# Mutating a minibinder against a CDC48 N-terminal subdomain protein

The target was a CDC48 N-terminal subdomain domain-containing protein from Enterobacterales.

Target sequence: MSFVSQLSKSRSSASRTGGASIIVTQSYKPSTDSQELSIRVTSTLLKRAGIEIGDTVDVLHDPDLDVWMIKKIDGGLKITGKANAPTGLIRYTLKEGHARFTDDKSILPIRKTANEDLLEVDNDWIVFKVK

Starting binder: GETLPERLRRVAAHLMKRAVEFVARAFADDVGKISPEELARAASKLMRYPLRVIAARLEEIVEEDERQ

Predicted starting complex, target first:
């Protein structure tokens, strides 16, 4: 064989996110009677922000603007994932005062995706709205 | 009742206050760690995002009013 494939063995980066750069999911965990917010971000978007899987971040939300921000900080939430993963994952247990999509756990999970037209990235931060 | 211009002014003023507060929170831990000039440039760049959100919201309000 005289050629080496230029494609990874995995599907395109869009296959896990359906073409979305960010997915935010609110879910219910019956075993602990708790709820979780998870944010899955494509590695491409993380790289544009100078953020890598394994870095620590803060997650900010403004309830009136309904705007989210992921900002690299020391000592924050760790972005998890395997080496060469197409996405990184941020997740935390929802507590009182945390932003959420619903108070009604019976309709969970709820999954929303970033509005790609209102997505912005710069050094150490990503800001977005979900739709 | 409230006229369209009055509603636009009220909503824009509220959302602008929120936008300033959002940007301030985003960089609160950077105060004193980066120069004032670096902070101003970063804050100005981030501020463009909530301004786009505000513009989209005001457009929705105008479009809703025009349907009536």
């Amino acid at each position: 064989m005289s050629f080496v494939s230029q494609l990874s063995k995995s599907r395109s980066s869009a296959s896990r996110t359906g073409g979305a750069s960010i997915i935010v999911t609110q879910s219910y965990k019956p075993s602990t009677d708790s709820q979780e917010l998870s944010i899955r971000v494509t590695s491409t978007l993380l790289k544009r922000a100078g953020i890598e899987i394994g870095d620590t971040v803060d997650v900010l939300h403004d309830p009136d603007l309904d705007v989210w921000m992921i900002k690299k900080i020391d000592g924050g939430l760790k972005i998890t994932g395997k080496a060469n993963a197409p996405t990184g994952l941020i997740r935390y247990t929802l507590k009182e005062g945390h932003a959420r999509f619903t108070d009604d756990k019976s309709i969970l999970p709820i999954r929303k995706t970033a509005n790609e037209d209102l997505l912005e990235v710069d050094n150490d931060w990503i800001v977005f709205k979900v739709k | 009742g409230e006229t369209l211009p009055e509603r636009l002014r009220r909503v824009a003023a509220h959302l602008m206050k929120r936008a300033v507060e959002f940007v301030a929170r985003a960089f609160a831990d950077d105060v004193g760690k980066i120069s004032p000039e670096e902070l101003a440039r970063a804050a100005s760049k981030l501020m463009r995002y909530p301004l786009r959100v505000i513009a989209a919201r005001l457009e929705e309000i105008v479009e809703e009013d025009e349907r009536q």

All structures and binding outcomes here were computer predictions, not measurements.

## Step 1: Phenylalanine 22 to histidine

Phe22, on the binder's first helix, rested against the target's Asp62, Val67 and Met69. The modelled interface was plausibly less stable with histidine. No reliable binding arrangement emerged, perhaps because a polar ring suited this largely greasy patch poorly.

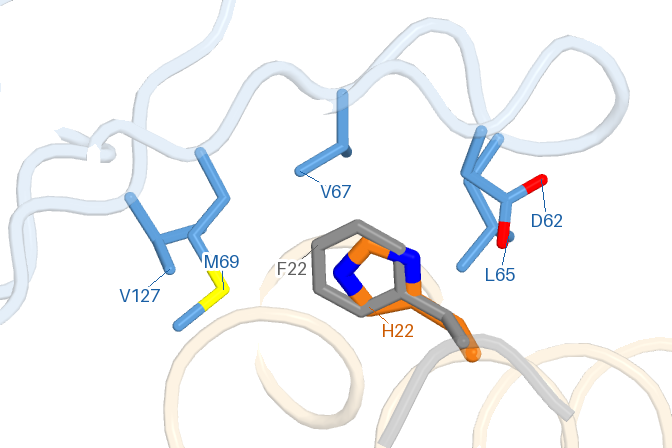
Phenylalanine 22 (gray) to histidine (orange), with target residues including Asp62, Val67 and Met69 in blue. These views use one predicted model apiece and draw its polar contacts as dashes; some don't hold up in repeat predictions, and the text doesn't count them.

## Step 2: Leucine 46 to tryptophan

Leu46, on the second helix, touched the target's Met69, Trp125 and Val127. In this binder, tryptophan reduced predicted binding. The binder's placement became uncertain, suggesting too little room for a double ring.

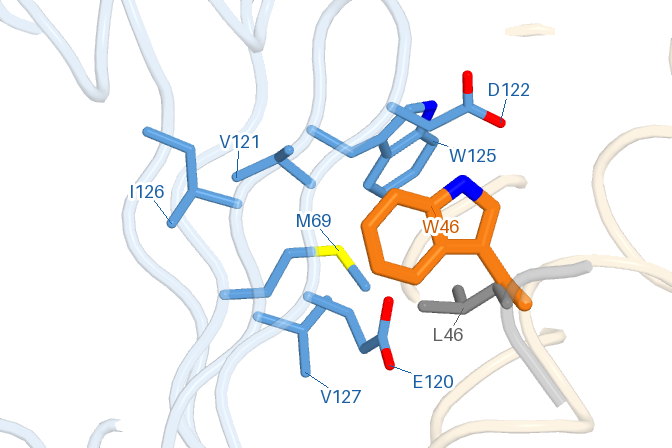
Leucine 46 to tryptophan, near target Met69, Trp125 and Val127.

## Step 3: Aspartate 29 to arginine

Asp29, on the first helix, had no lasting contact with the target. As I read the prediction, arginine was a large gain for binding, and it entered the working design. Arg29 reached the target's Ile73, while several other contacts shifted. Replacing a negative charge with a positive one probably also suited this acidic surface.

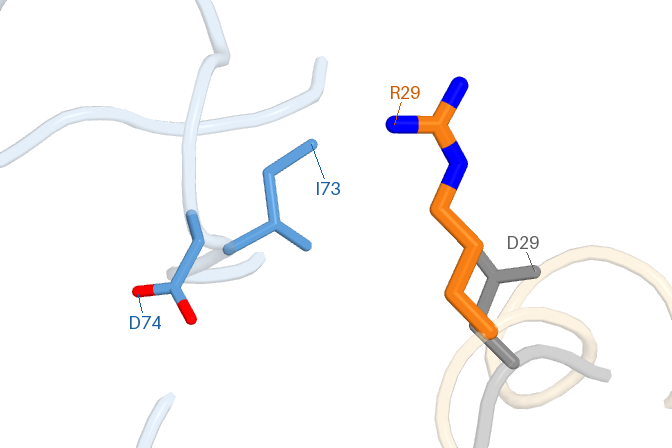
Aspartate 29 to arginine, near target Ile73 and Asp74.

## Step 4: Leucine 15 to glutamine

Leu15, on the first helix, lay against the target's loop residues Asp64 and Leu65. The computed outcome for target engagement was a large loss. No dependable complex was found, possibly because a polar amide covered Leu65 less well.

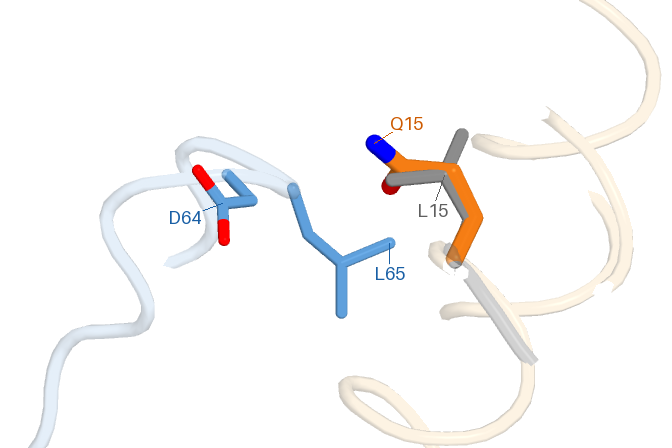
Leucine 15 to glutamine, overlaid on the earlier pose beside target Asp64 and Leu65.

## Step 5: Arginine 18 to asparagine

Arg18, on the first helix, formed salt bridges with the target's Asp62 and Asp64 and touched Leu65. The predicted interface was far less stable after this mutation. The binder found no convincing position, and short, neutral asparagine presumably could not replace either bridge.

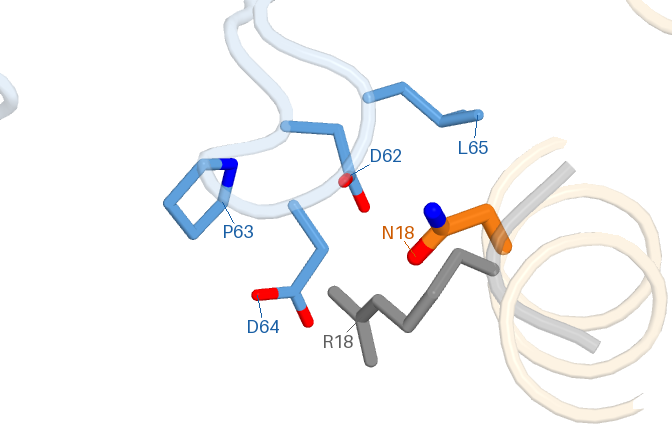
Arginine 18 to asparagine, overlaid on the earlier pose beside target Asp62, Asp64 and Leu65.

## Step 6: Phenylalanine 22 to tyrosine

In the working design, Phe22 contacted the target's Leu60, His61, Val67 and Met69. Tyrosine sharply reduced expected binding. The geometry was left unresolved, but burying an added hydroxyl without a partner may have been costly.

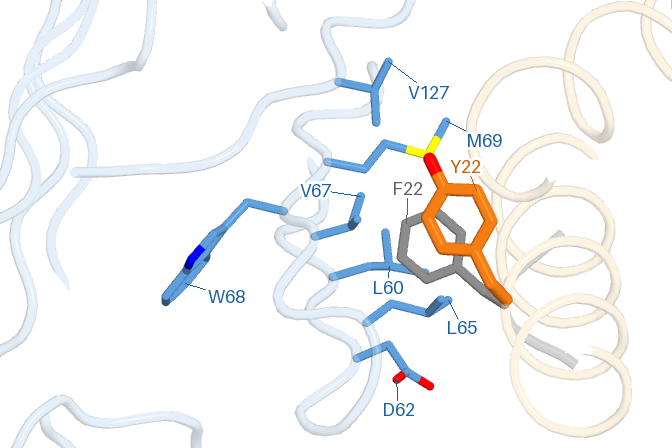
Phenylalanine 22 to tyrosine, overlaid on the earlier pose beside target Leu60, Val67 and Met69.

## Step 7: Alanine 26 to tyrosine

Ala26, on the first helix, sat against the target's Met69. To my eye, tyrosine was a heavy loss for predicted binding. No trustworthy fit appeared, probably because a ring could not occupy the space of a methyl group.

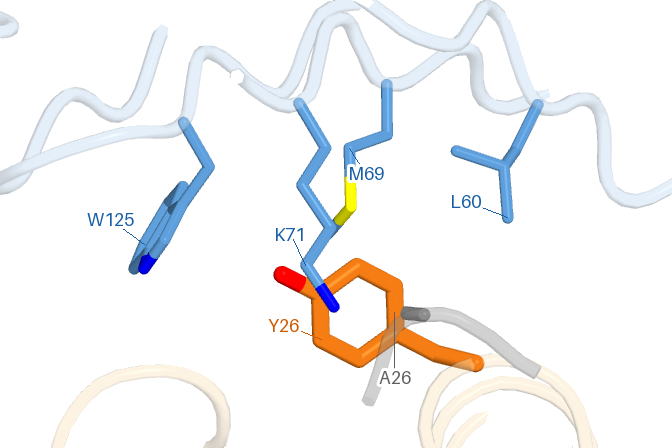
Alanine 26 to tyrosine, near target Met69, Lys71 and Trp125.

## Step 8: Histidine 14 to leucine

His14, on the first helix, hydrogen-bonded to the target's Asp64. The outcome for modelled engagement was a large loss. Leu14 made no lasting contact, and binder Arg18 lost its bridge to target Asp62. The acidic loop seemed to need a polar partner here.

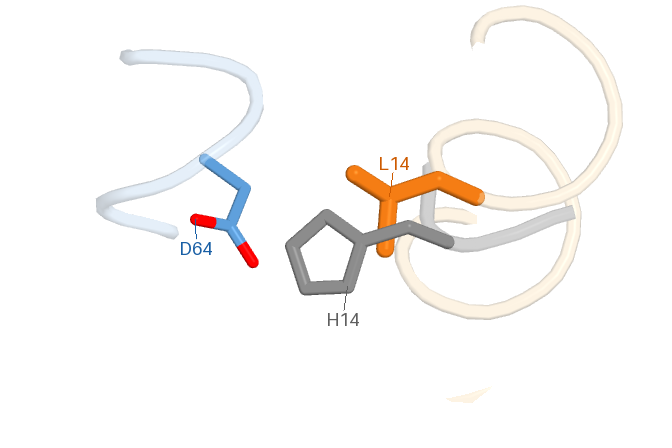
Histidine 14 to leucine, near target Asp64.

## Step 9: Arginine 52 to lysine

Arg52, on the second helix, formed a salt bridge with the target's Glu120. The computed interface was far less stable with lysine. Lys52 kept that bridge, so the contacts did not explain the result.

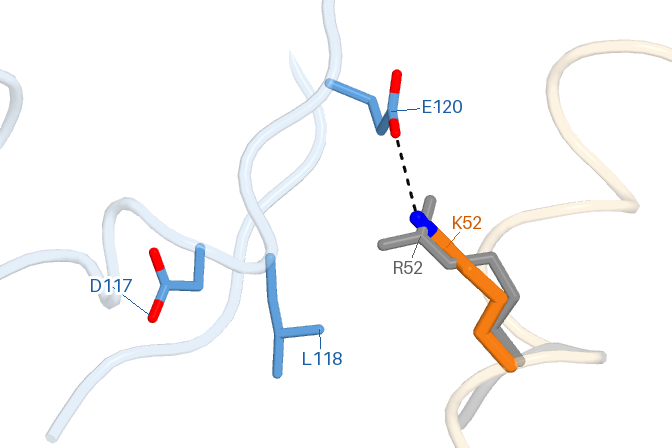
Arginine 52 to lysine, near target Asp117, Leu118 and Glu120.

## Step 10: Tyrosine 49 to tryptophan

Tyr49, on the second helix, nestled among the target's Val67, Leu118, Glu120, Val127 and Phe128, hydrogen-bonding to the backbone of Leu118 and Lys129. In this binder, tryptophan greatly reduced predicted binding. Trp49 kept these contacts except the Lys129 bond, while binder Ile54 lost touch with target Leu65. The larger ring may have nudged the helix.

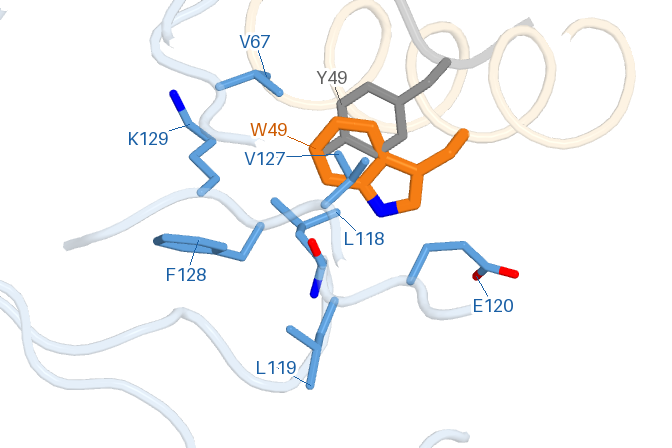
Tyrosine 49 to tryptophan, near target Leu118, Val127 and Lys129.

## Step 11: Arginine 18 to lysine

Arg18 bridged the target's Asp62 and Asp64. I read lysine as a large loss for computed binding. Lys18 held only Asp64, which binder His14 and Leu15 no longer touched. Charge alone appeared insufficient, as arginine's broad tip can span two acids more readily.

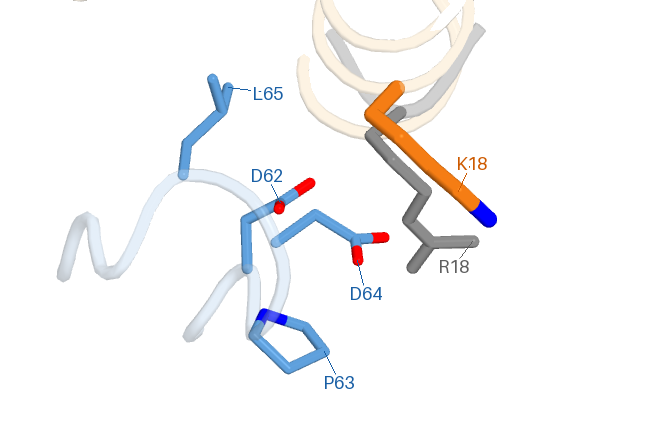
Arginine 18 to lysine, near target Asp62 and Asp64.

## Step 12: Alanine 26 to arginine

Ala26 touched only the target's Met69. The predicted outcome of arginine for engagement was a steep loss. The binder could not be placed reliably, and as with tyrosine here, crowding was the likely cause.

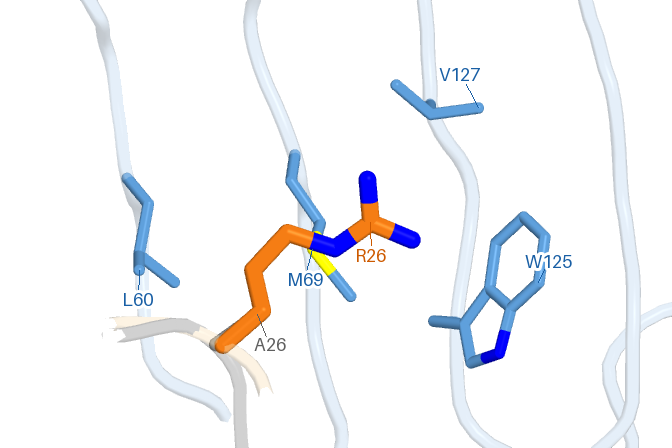
Alanine 26 to arginine, overlaid on the earlier pose beside target Leu60, Met69 and Trp125.

## Step 13: Phenylalanine 22 to serine

Phe22 covered the target's strand residues Leu60, His61, Val67 and Met69. With serine, the modelled interface was far less stable. No clear bound arrangement emerged. All three replacements here were more polar, suggesting a need for a fully nonpolar side chain.

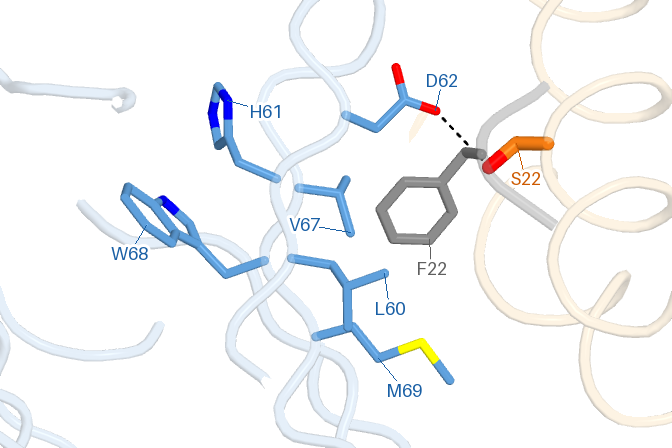
Phenylalanine 22 to serine, near target Leu60, His61, Val67 and Met69.

## Step 14: Tyrosine 49 to phenylalanine

Tyr49 combined ring packing with hydrogen bonds to the target backbone at Leu118 and Lys129. Phenylalanine boosted predicted binding and joined the working design. Phe49 gave up both bonds but added packing against target Leu119 and Lys129, and binder Arg52 regained a backbone bond to target Asp117. Without its hydroxyl, the ring may have settled more comfortably.

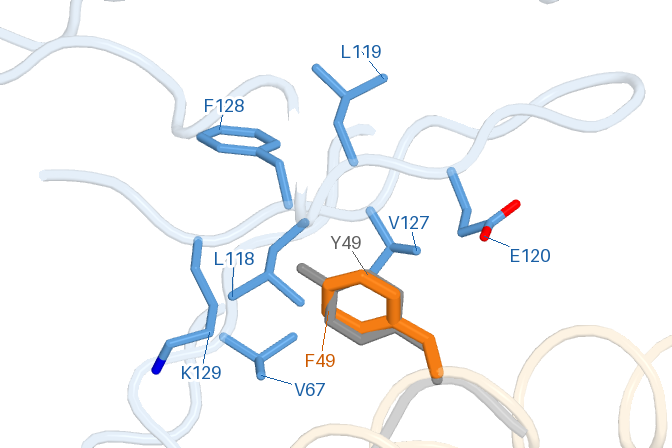
Tyrosine 49 to phenylalanine, near target Leu118, Leu119 and Lys129.

## Step 15: Alanine 19 to isoleucine

Ala19, on the first helix, grazed the target's Leu65. As I saw it, isoleucine was a major loss for expected binding. Ile19 pressed against Leu65, but binder Phe22 left target His61, and binder Arg52 lost its backbone bond. The extra bulk may have shifted the binder.

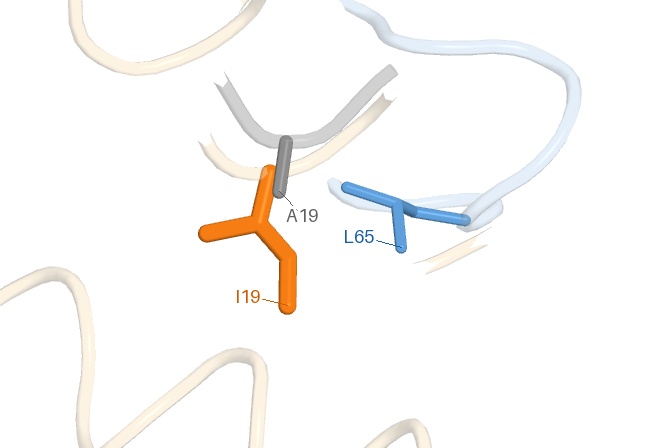
Alanine 19 to isoleucine, near target Leu65.

## Step 16: Proline 50 to leucine

Pro50, on the second helix, only brushed the target's Leu65. The computed outcome for engagement was an improvement, and the working design took on leucine. Leu50 met target Val67, binder Phe27 reached target Trp125, and binder Arg41 formed a salt bridge with target Asp122. Added packing and a more regular helix plausibly outweighed two costs: binder Glu38 neared the like-charged Asp122, and binder Arg52 lost its bridge to target Glu120.

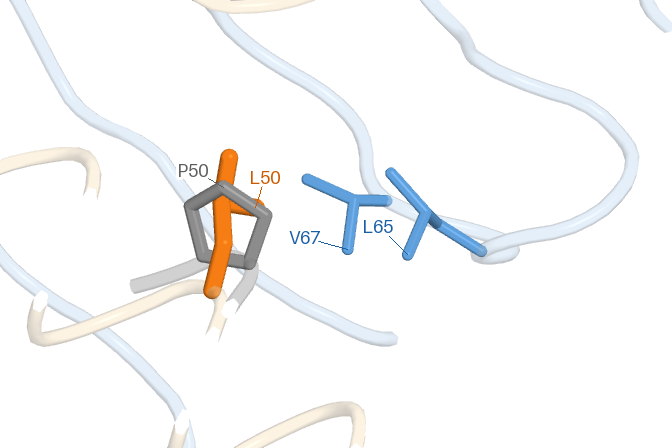
Proline 50 to leucine, near target Leu65 and Val67.

## Step 17: Phenylalanine 49 to glutamine

Phe49 now touched the target's Val67, Leu118, Leu119, Glu120, Val127 and Phe128. The predicted interface with glutamine was plausibly about as stable as before, and the working design kept phenylalanine. Gln49 packed against only Glu120 and Val127, but its hydrogen bond to the Leu118 backbone may have compensated.

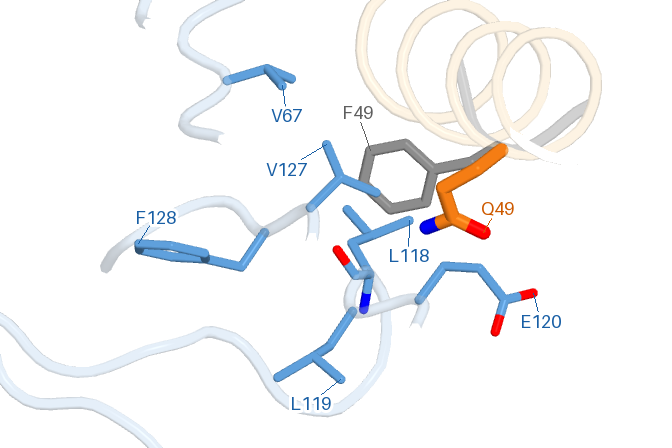
Phenylalanine 49 to glutamine, near target Leu118, Glu120 and Val127.

## The resulting design

The best design carried aspartate 29 to arginine, tyrosine 49 to phenylalanine and proline 50 to leucine. It was predicted to bind far better than the starting binder.

Final sequence: GETLPERLRRVAAHLMKRAVEFVARAFARDVGKISPEELARAASKLMRFLLRVIAARLEEIVEEDERQ

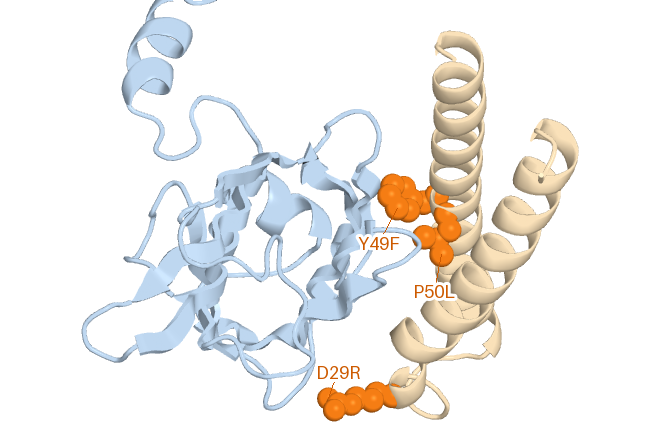
The final complex, with the target pale blue, the binder pale orange and the mutated side chains as orange spheres.

## What this target wants from a binder

Against the target's acidic stretch from Asp62 to Leu65, the predictions favored a hydrogen-bonding His14, a nonpolar Leu15 and an Arg18 that bridged both aspartates. Over the target's hydrophobic strands, around Val67, Met69 and Val127, they favored nonpolar Phe22, Leu46 and Leu50. Binder position 49 did better with phenylalanine than tyrosine, though glutamine served about as well once Leu50 was present.

Elsewhere on the binder, arginine was preferred to lysine at 52 and to aspartate at 29. Arg29 had no steady contact in the final complex, hinting that its benefit came from charge.

The predictions disfavored enlarging the binder's Ala19 or Ala26, placing tryptophan at 46 or 49, adding polarity at 15 or 22, and treating lysine as interchangeable with arginine.